Designing an antibody against a bacterial SirA-like protein

The target was a bacterial SirA-like protein: MNSRSEPNAKFDGGETGCGELLLDLLLFMRQQPADAVVEVRALDAGAPLEIPAWCRLTKHELISMDHPLYIIKKPDQNGNSNE

The starting antibody Fv, numbered sequentially along each chain: VH: EVQLQESGPSLVKPSQTLSLTCSVTGDSSTSSSLSWIRKFPGNKLEYMGYILSIGITNYHPSLKSRISITRDTSKNQHYLQLSSVTTEDTATYYCANIGGEYWGEGTLVTVSA VL: DIVLTQSPATLSVTPGDSVSLSCRASQSVNNNLHWYQQKSHESPRLLIKYAKILASGIPSRFSGSGSGTDFTLSINSVETEDFGMYFCQQLDYDLITFGGGTKLEIK

A model of the two together, with the target as the first chain:
């Protein structure tokens, strides 16, 4: 059982621009199990705008945002977060 | 190397629509998201709005009834439309990536009868 | 909406002086505060990102400090090419705003 301080996986986008980073993140998240909690590191200055918007569009839960670190949760198989 | 270049008319009449194009060359990651900024006489900057990589737009509240930011990713171009202009819209208009690392040269648009 | 107040409006100095420019936010922006330089007839140039991180290609005489609501851009030993306008910017995912600017001019 993982606490919220211990994510299931980490994704390091580095300095990659958000256009490419979000595609890479989508592919990475497809490999994760439902409800996975992932720590995302994104150094691009646009990330505070892009990552929350991406989460809303893809139905991922944004658990916390403290640039350059973001904690997100993958939806279950029906596209729901938190359930 | 990323390059941004604004183009469009330098003179627009009141009540018309101001239309500008930003052409992006170089890094493809900056061609999917962009922002528009203007500098008024008197050296004041106003952030007008942006379009994100995923296509979501956000606009300055004072402009949201008159502004449209769109893009054509196949042409690596972004577009600004500002309707119902007045002389108070006279400014130098810039496009820039959202992080502010790359800016166009700017284009002066004068709104005058 | 977040208002950024820059002070002083104008700062007159001699080359070689060290200076500090202030930016105060009306509410906390954490570290999401960025600094730009704009010289006459040029586009803005990013100097500092996220309050403290020097942008690529920027000389080390520039530095940034602060968090929350109070931020400072420091220039150690001003050079003649440093004269111009300085703007702070906060990056809120709902609304991005600039400060009113500080003009750095030769005394």
């Amino acid at each position: 059982m993982n606490s919220r301080s211990e994510p299931n996986a980490k994704f390091d986008g580095g300095e990659t621009g958000c256009g490419e980073l979000l595609l890479d993140l989508l592919l990475f998240m497809r490999q994760q199990p439902a409800d996975a909690v992932v720590e995302v590191r994104a150094l691009d200055a646009g990330a505070p705008l892009e990552i929350p918007a991406w989460c809303r569009l893809t139905k991922h839960e944004l658990i916390s945002m403290d640039h350059p670190l973001y904690i997100i949760k993958k939806p279950d198989q029906n596209g729901n977060s938190n359930e | 190397e990323v390059q941004l270049q604004e183009s469009g008319p330098s003179l627009v009449k009141p009540s018309q629509t101001l239309s500008l194009t930003c052409s992006v060359t170089g890094d493809s990651s900056t061609s999917s998201s962009l922002s528009w900024i203007r500098k008024f006489p008197g050296n004041k900057l106003e952030y007008m709005g942006y379009i994100l990589s995923i296509g979501i737009t956000n606009y300055h509240p004072s402009l949201k009834s008159r502004i449209s930011i769109t893009r054509d990713t196949s042409k690596n171009q972004h577009y600004l439309q500002l309707s119902s202009v007045t002389t108070e819209d006279t400014a130098t208009y810039y496009c820039a990536n959202i992080g502010g690392e790359y800016w166009g040269e700017g284009t002066l648009v004068t709104v005058s009868a | 909406d977040i208002v950024l107040t820059q002070s002083p409006a104008t700062l007159s100095v001699t080359p070689g002086d060290s200076v500090s420019l202030s930016c105060r936010a009306s509410q906390s922006v954490n570290n999401n505060l960025h600094w730009y330089q704009q010289k006459s007839h040029e586009s803005p140039r990013l100097l500092i990102k996220y309050a403290k991180i020097l942008a690529s290609g920027i000389p080390s005489r520039f530095s940034g400090s602060g968090s929350g609501t109070d931020f400072t851009l420091s220039i150690n030993s001003v050079e003649t090419e440093d004269f111009g306008m300085y703007f702070c910017q906060q990056l809120d995912y709902d609304l991005i705003t600039f400060g009113g600017g500080t003009k750095l001019e030769i005394k």

Every structure and binding outcome described here came from computational prediction, and none was measured.

1. The first candidate, heavy-chain Y50→D/I56→R in CDR-H2, was predicted to bind worse than the starting design, which remained the baseline. Heavy-chain Y50 had rested against target L49, while heavy-chain I56 had only grazed target A53. The candidate could not be placed reliably, so its contacts were unknown. Putting a charge beside a leucine was plausibly unfavorable, but either replacement could have been responsible.

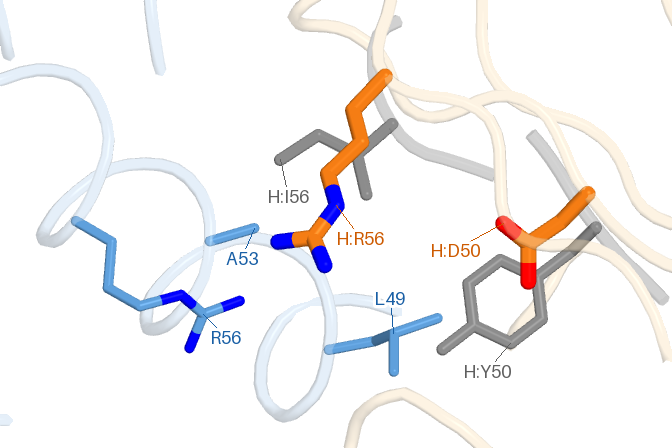
Heavy-chain Y50→D/I56→R near target L49, A53 and R56, with old side chains in gray, new ones in orange and target residues in blue. Here and below, any dashes link polar atoms that lie close in one sampled model; only those that persist from model to model count as bonds in the text.

2. Heavy-chain I56→M left predicted binding about the same. The longer, more flexible methionine settled against target A53, which isoleucine had hardly reached. That closer contact brought no evident benefit, and the baseline kept its isoleucine.

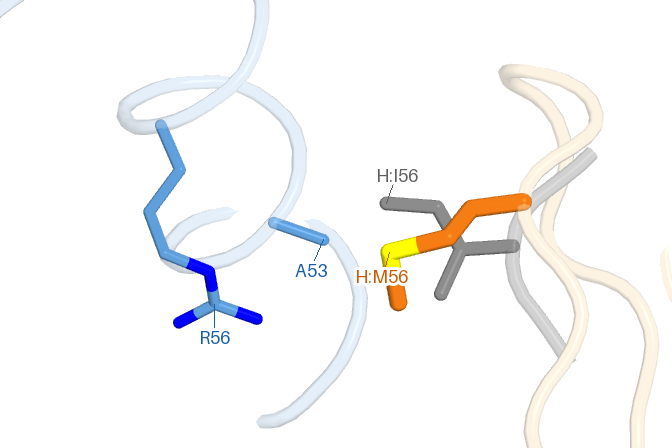
Heavy-chain I56→M beside target A53 and R56.

3. Heavy-chain L52→I, also in CDR-H2, was predicted to diminish binding and was dropped. The leucine had lain against target L49 and E50, and with isoleucine no dependable binding arrangement emerged. Both side chains are nonpolar and equal in size, but isoleucine branches closer to the backbone, which suggested that shape mattered here.

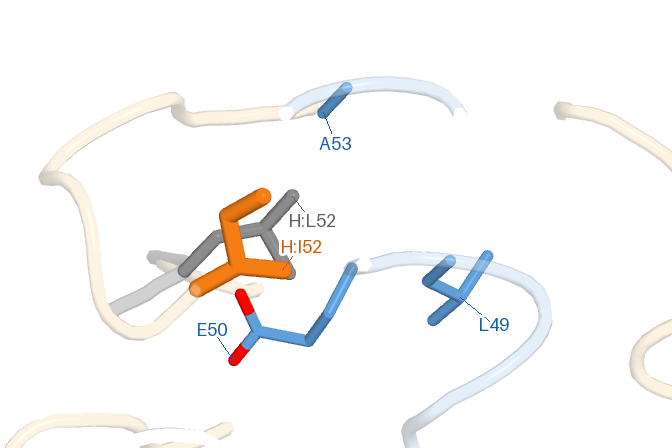
Heavy-chain L52→I laid onto the earlier design's pose, with target L49, E50 and A53.

4. The candidate carrying heavy-chain L52→I/S53→P was expected to be a weaker binder, so the baseline stood. Heavy-chain S53 had hydrogen-bonded to target E50 through both its backbone and its side chain. Proline has neither a backbone NH nor a hydroxyl to offer. However, the new pose was uncertain, and the isoleucine had already been unfavorable alone, so proline's share could not be established.

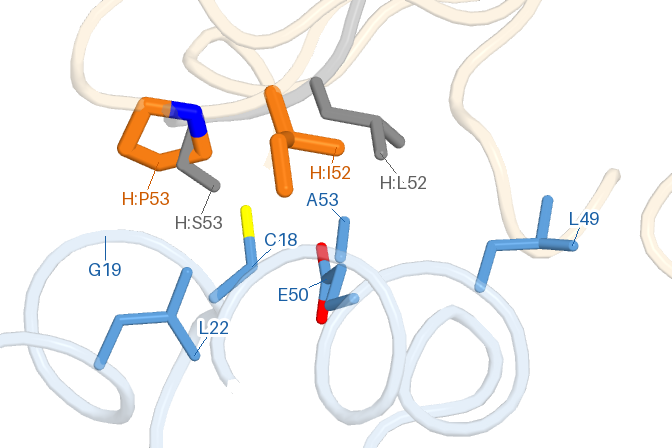
Heavy-chain L52→I/S53→P with target C18, G19, L22, L49, E50 and A53.

5. Pairing heavy-chain Y50→L with light-chain D92→E gave a candidate predicted to bind worse, and neither replacement was kept. Leucine removed the aromatic ring that had met target L49, whereas light-chain D92, in CDR-L3, had made no lasting contact with the target. The missing ring was therefore the likelier cause, although there was no trustworthy pose to confirm it.

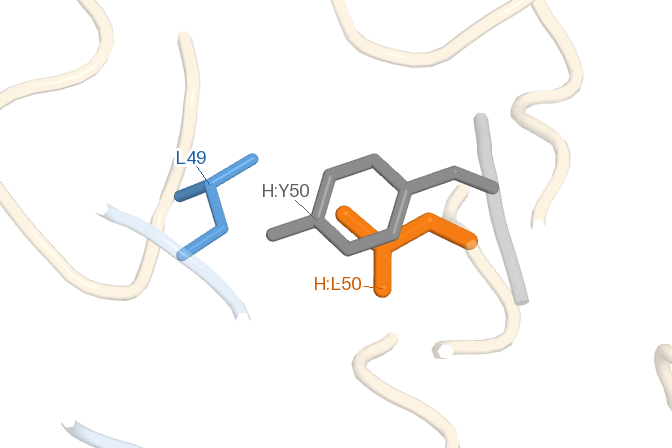
Heavy-chain Y50→L next to target L49.

6. With heavy-chain I98→V in CDR-H3, predicted binding was essentially unchanged. Isoleucine had fitted against target G46 and L49, and valine, one carbon smaller, only brushed them. Elsewhere, heavy-chain S33 gained a hydrogen bond to target E50, which may have offset the looser fit. The baseline stayed as it was.

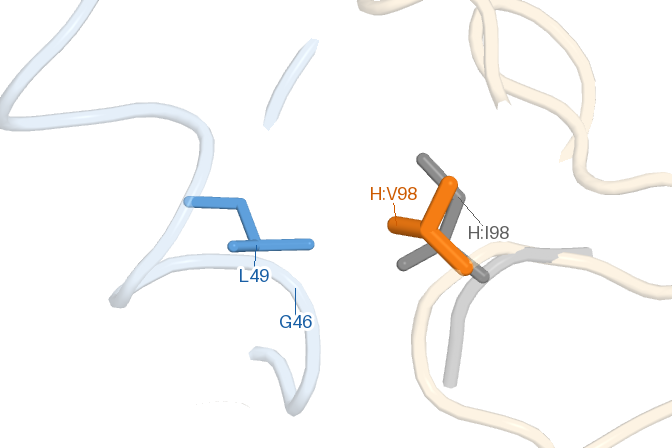
Heavy-chain I98→V beside target G46 and L49.

7. Light-chain N32→I, in CDR-L1, was predicted to boost binding. The polar asparagine had scarcely reached target P48, but isoleucine sat against it. A proline ring presents a hydrocarbon surface with little to offer an amide, so a nonpolar partner probably suited this helical part of the target better. This candidate became the baseline.

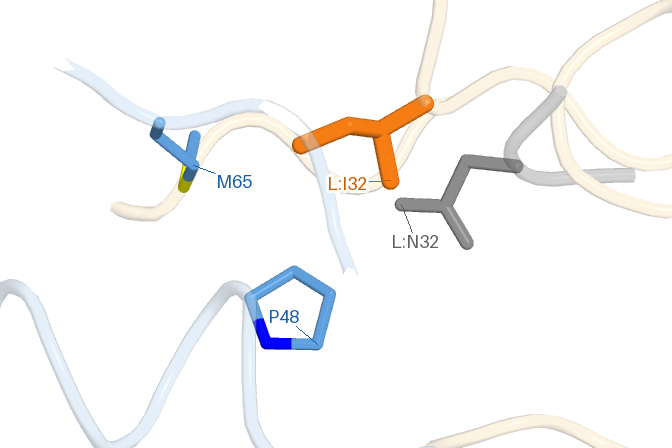
Light-chain N32→I with target P48 and M65.

8. Heavy-chain L52→T was expected to make a weaker binder and was not adopted. Threonine kept the contact with target E50 but lost the one with L49. Its neighbors shifted too: heavy-chain I54 left target A53 and met L22, heavy-chain I56 reached target L57, and heavy-chain S33 hydrogen-bonded to target E50. These gains apparently did not make up for leucine's fit. Threonine, like the isoleucine tried earlier, branches close to the backbone, a shape that seemed ill suited to this position.

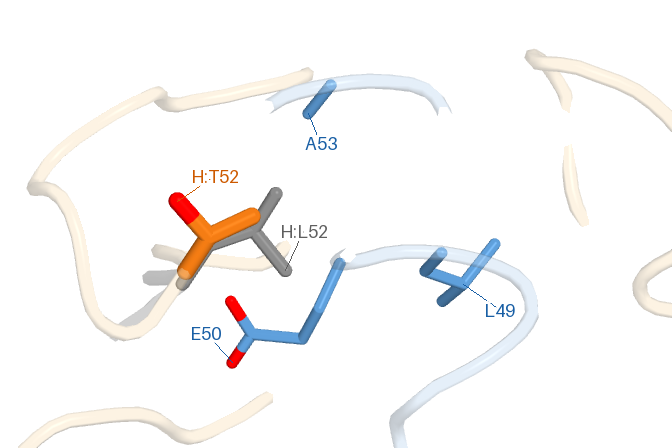
Heavy-chain L52→T near target L49, E50 and A53.

9. Heavy-chain Y50→F together with light-chain L91→D was predicted to bind better, and both replacements entered the baseline. Phenylalanine preserved the ring against target L49, so that contact did not need the tyrosine hydroxyl. In CDR-L3, light-chain L91 had skimmed target L49, and the aspartate only skimmed P48 and L49. The clearer changes were in CDR-L1, where light-chain N30 gained a hydrogen bond to the backbone of target M65, and light-chain N31 both leaned on target D66 and hydrogen-bonded to it. The antibody may have settled into a better position, but neither replacement could be credited alone.

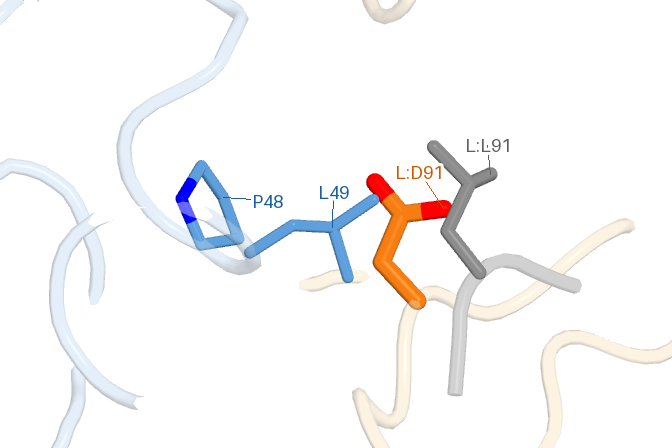
Light-chain L91→D beside target P48 and L49.

10. Light-chain I32→N/Y50→M was predicted to diminish binding sharply, leaving the baseline in place. Light-chain I32 had by now been touching target P48, M65 and H67. Light-chain Y50, in CDR-L2, had covered target P48 and H67 and hydrogen-bonded to the backbone of A45. The candidate had no reliable pose, but changing both partners of target P48 at once plausibly undermined that side of the interface.

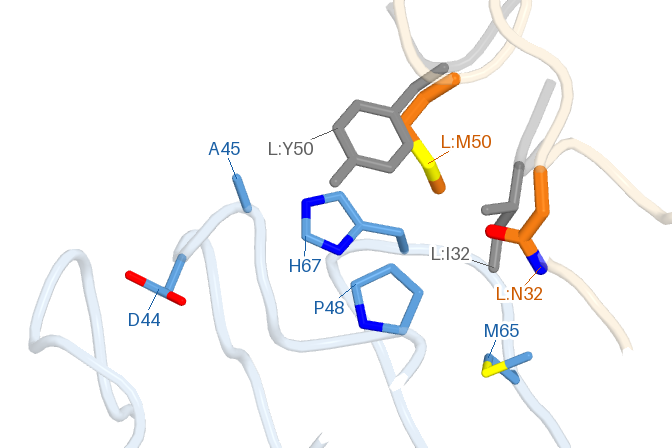
Light-chain I32→N/Y50→M laid onto the earlier design's pose, with target D44, A45, P48, M65 and H67.

11. On its own, light-chain I32→N yielded what was expected to be a much weaker binder. Asparagine made no persistent contact where isoleucine had met target P48, M65 and H67. Light-chain N30 also lost its hydrogen bond to target M65, and light-chain N31 let go of target D66. The isoleucine, which was retained, appeared to help hold its polar neighbors against the target.

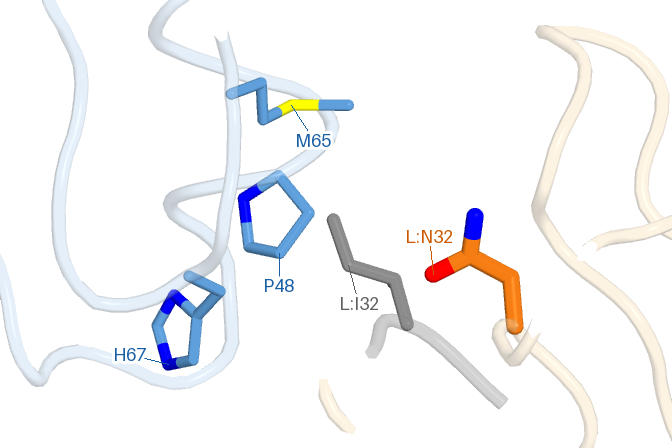
Light-chain I32→N with target P48, M65 and H67.

12. The CDR-L3 replacements light-chain D91→S/I96→V were predicted to boost binding and were carried into the baseline. Local contacts hardly changed: serine grazed target P48 and L49 as aspartate had, and valine rested on L49 as isoleucine had. Farther away, light-chain Y50 gained a hydrogen bond to target H67. Removing a charge beside a nonpolar patch may have helped, as may the smaller side chains, but the two replacements' effects could not be separated.

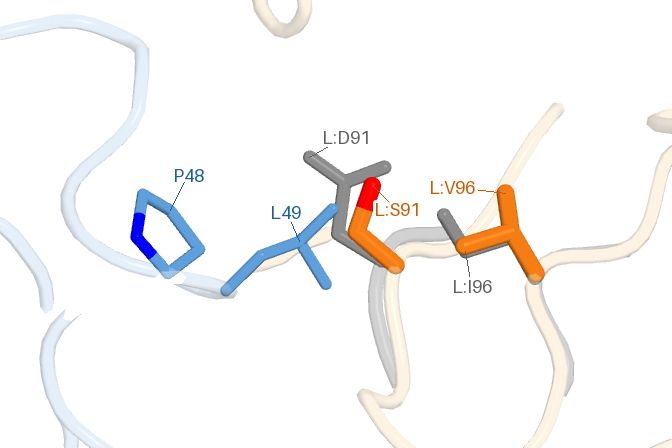
Light-chain D91→S/I96→V near target P48 and L49.

13. A candidate with heavy-chain L52→T/S53→F was predicted to bind worse and was set aside. Threonine touched target E50 and A53 but again missed L49. Phenylalanine kept the bond from its own backbone to target E50 and lay against G19, yet lost serine's other hydrogen bonds, to E50 and the G19 backbone. New contacts from heavy-chain S33, I54 and I56 to target E50, L57 and A53, respectively, evidently did not compensate.

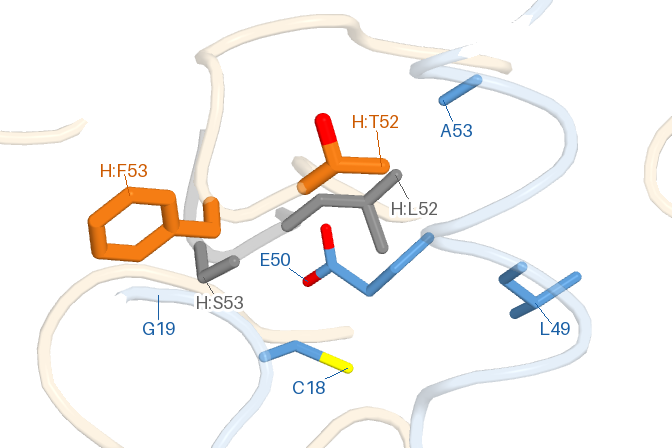
Heavy-chain L52→T/S53→F with target C18, G19, L49, E50 and A53.

14. Applied to the updated baseline, light-chain I32→N was predicted to diminish binding greatly. Isoleucine's close fit on target P48 gave way to glancing contacts with P48 and M65. Light-chain N31 lost its hydrogen bond to the backbone of target H67, and light-chain Y50 lost its bond to the same residue. The isoleucine again seemed to support the bonds around it, and it stayed.

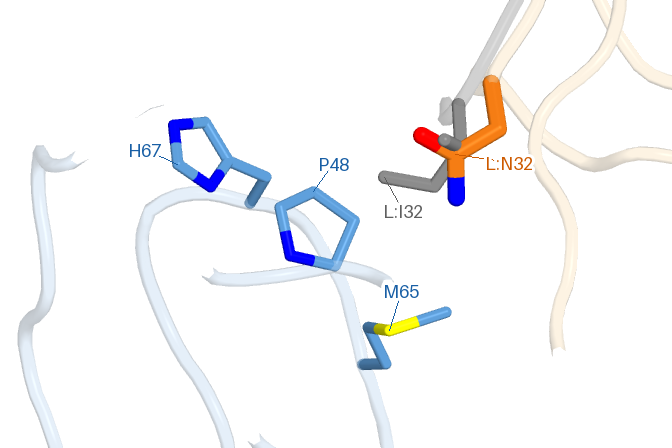
Light-chain I32→N beside target P48, M65 and H67.

15. The light-chain Y50→M/D94→E candidate was expected to be a far weaker binder and was discarded. Methionine still lay against target P48 and H67 but lacked tyrosine's hydrogen bond to H67. In CDR-L3, light-chain D94 had formed a salt bridge with target R56, whereas glutamate, equally charged but longer, found no stable partner. Light-chain N31 also lost its hydrogen bond to target D66, although light-chain S91 drew closer to target L49. Either replacement, or both, could have driven the decline.

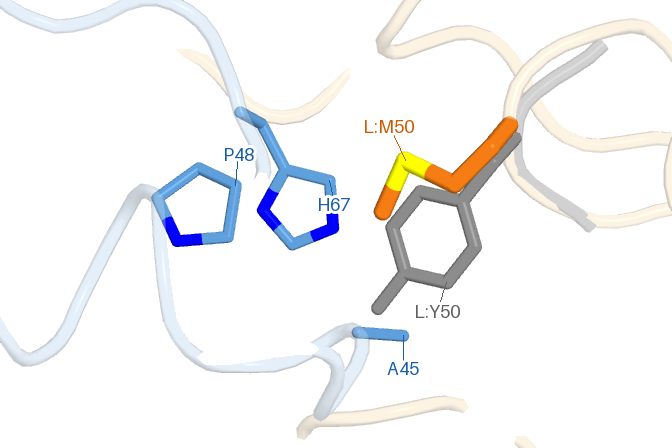
Light-chain Y50→M with target A45, P48 and H67, shown with the old binder laid onto the new pose.

16. With heavy-chain F50→G/E101→G, the antibody was predicted to bind much worse, and the baseline was unchanged. Heavy-chain F50 had pressed on target L49, and heavy-chain E101, in CDR-H3, had lightly touched target A45. Neither glycine held a contact. Heavy-chain I98 also lost target L49 and light-chain Y93 lost target A53 and R56, while light-chain S91 closed in on L49. Removing the ring was a plausible cause, though added backbone flexibility from either glycine may have contributed.

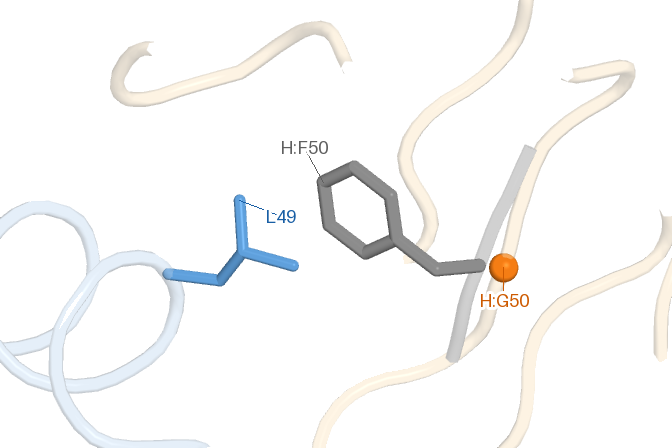
Heavy-chain F50→G next to target L49.

17. Combining heavy-chain I98→M with light-chain S91→D was predicted to diminish binding, so neither was kept. Methionine held on to target L49 but lost G46, while the new aspartate and light-chain Y93 both came to rest against target L49. The lost contact or a charge pressed against leucine could have been costly. Aspartate had also been part of the gain in candidate 9, where it only skimmed that surface, so the cause remained open.

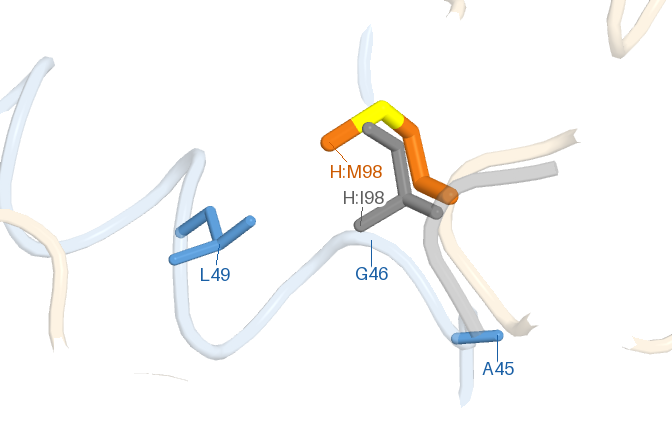
Heavy-chain I98→M near target A45, G46 and L49.

The best design overall was candidate 12: VH: EVQLQESGPSLVKPSQTLSLTCSVTGDSSTSSSLSWIRKFPGNKLEYMGFILSIGITNYHPSLKSRISITRDTSKNQHYLQLSSVTTEDTATYYCANIGGEYWGEGTLVTVSA VL: DIVLTQSPATLSVTPGDSVSLSCRASQSVNNILHWYQQKSHESPRLLIKYAKILASGIPSRFSGSGSGTDFTLSINSVETEDFGMYFCQQSDYDLVTFGGGTKLEIK

It differed from the start by heavy-chain Y50→F and light-chain N32→I/L91→S/I96→V. It was predicted to bind far better than the starting antibody, with moderate confidence in the modelled interface.

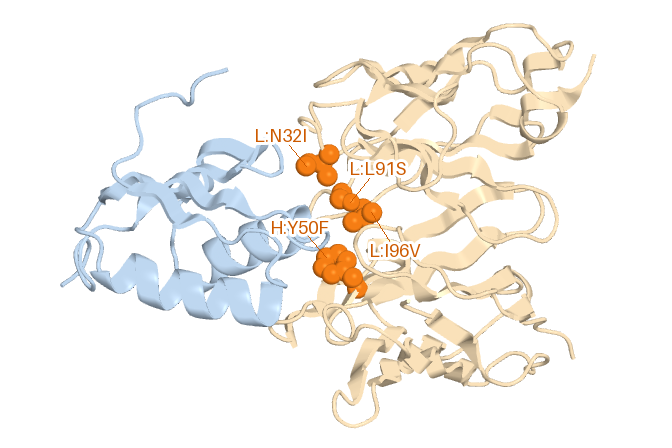
The whole final complex, with the target in pale blue, the antibody in pale orange and the side chains that differ from the start as orange spheres.

The predictions favored well-fitted nonpolar side chains around target P48 and L49. Target L49 was met by an aromatic ring at heavy-chain 50, along with heavy-chain L52, heavy-chain I98 and light-chain V96. Target P48 was met by light-chain Y50 and I32, and that isoleucine was the only retained replacement whose predicted benefit was shown in isolation. A small, neutral serine at light-chain 91 was favored too, though only tested in combination.

Around that center, the favored design placed specific polar partners: heavy-chain S53 for target E50 and G19, light-chain N31 for target D66 and H67, light-chain Y50 for target H67, and light-chain D94 for target R56. Heavy-chain I54 and light-chain Y93 covered the helix around target A53. The predictions argued most directly against asparagine at light-chain 32 and against isoleucine or threonine at heavy-chain 52. On the weaker evidence of paired replacements, they also disfavored removing the ring at heavy-chain 50, giving up the hydroxyl of heavy-chain S53 or light-chain Y50, and lengthening the acidic side chain at light-chain 94.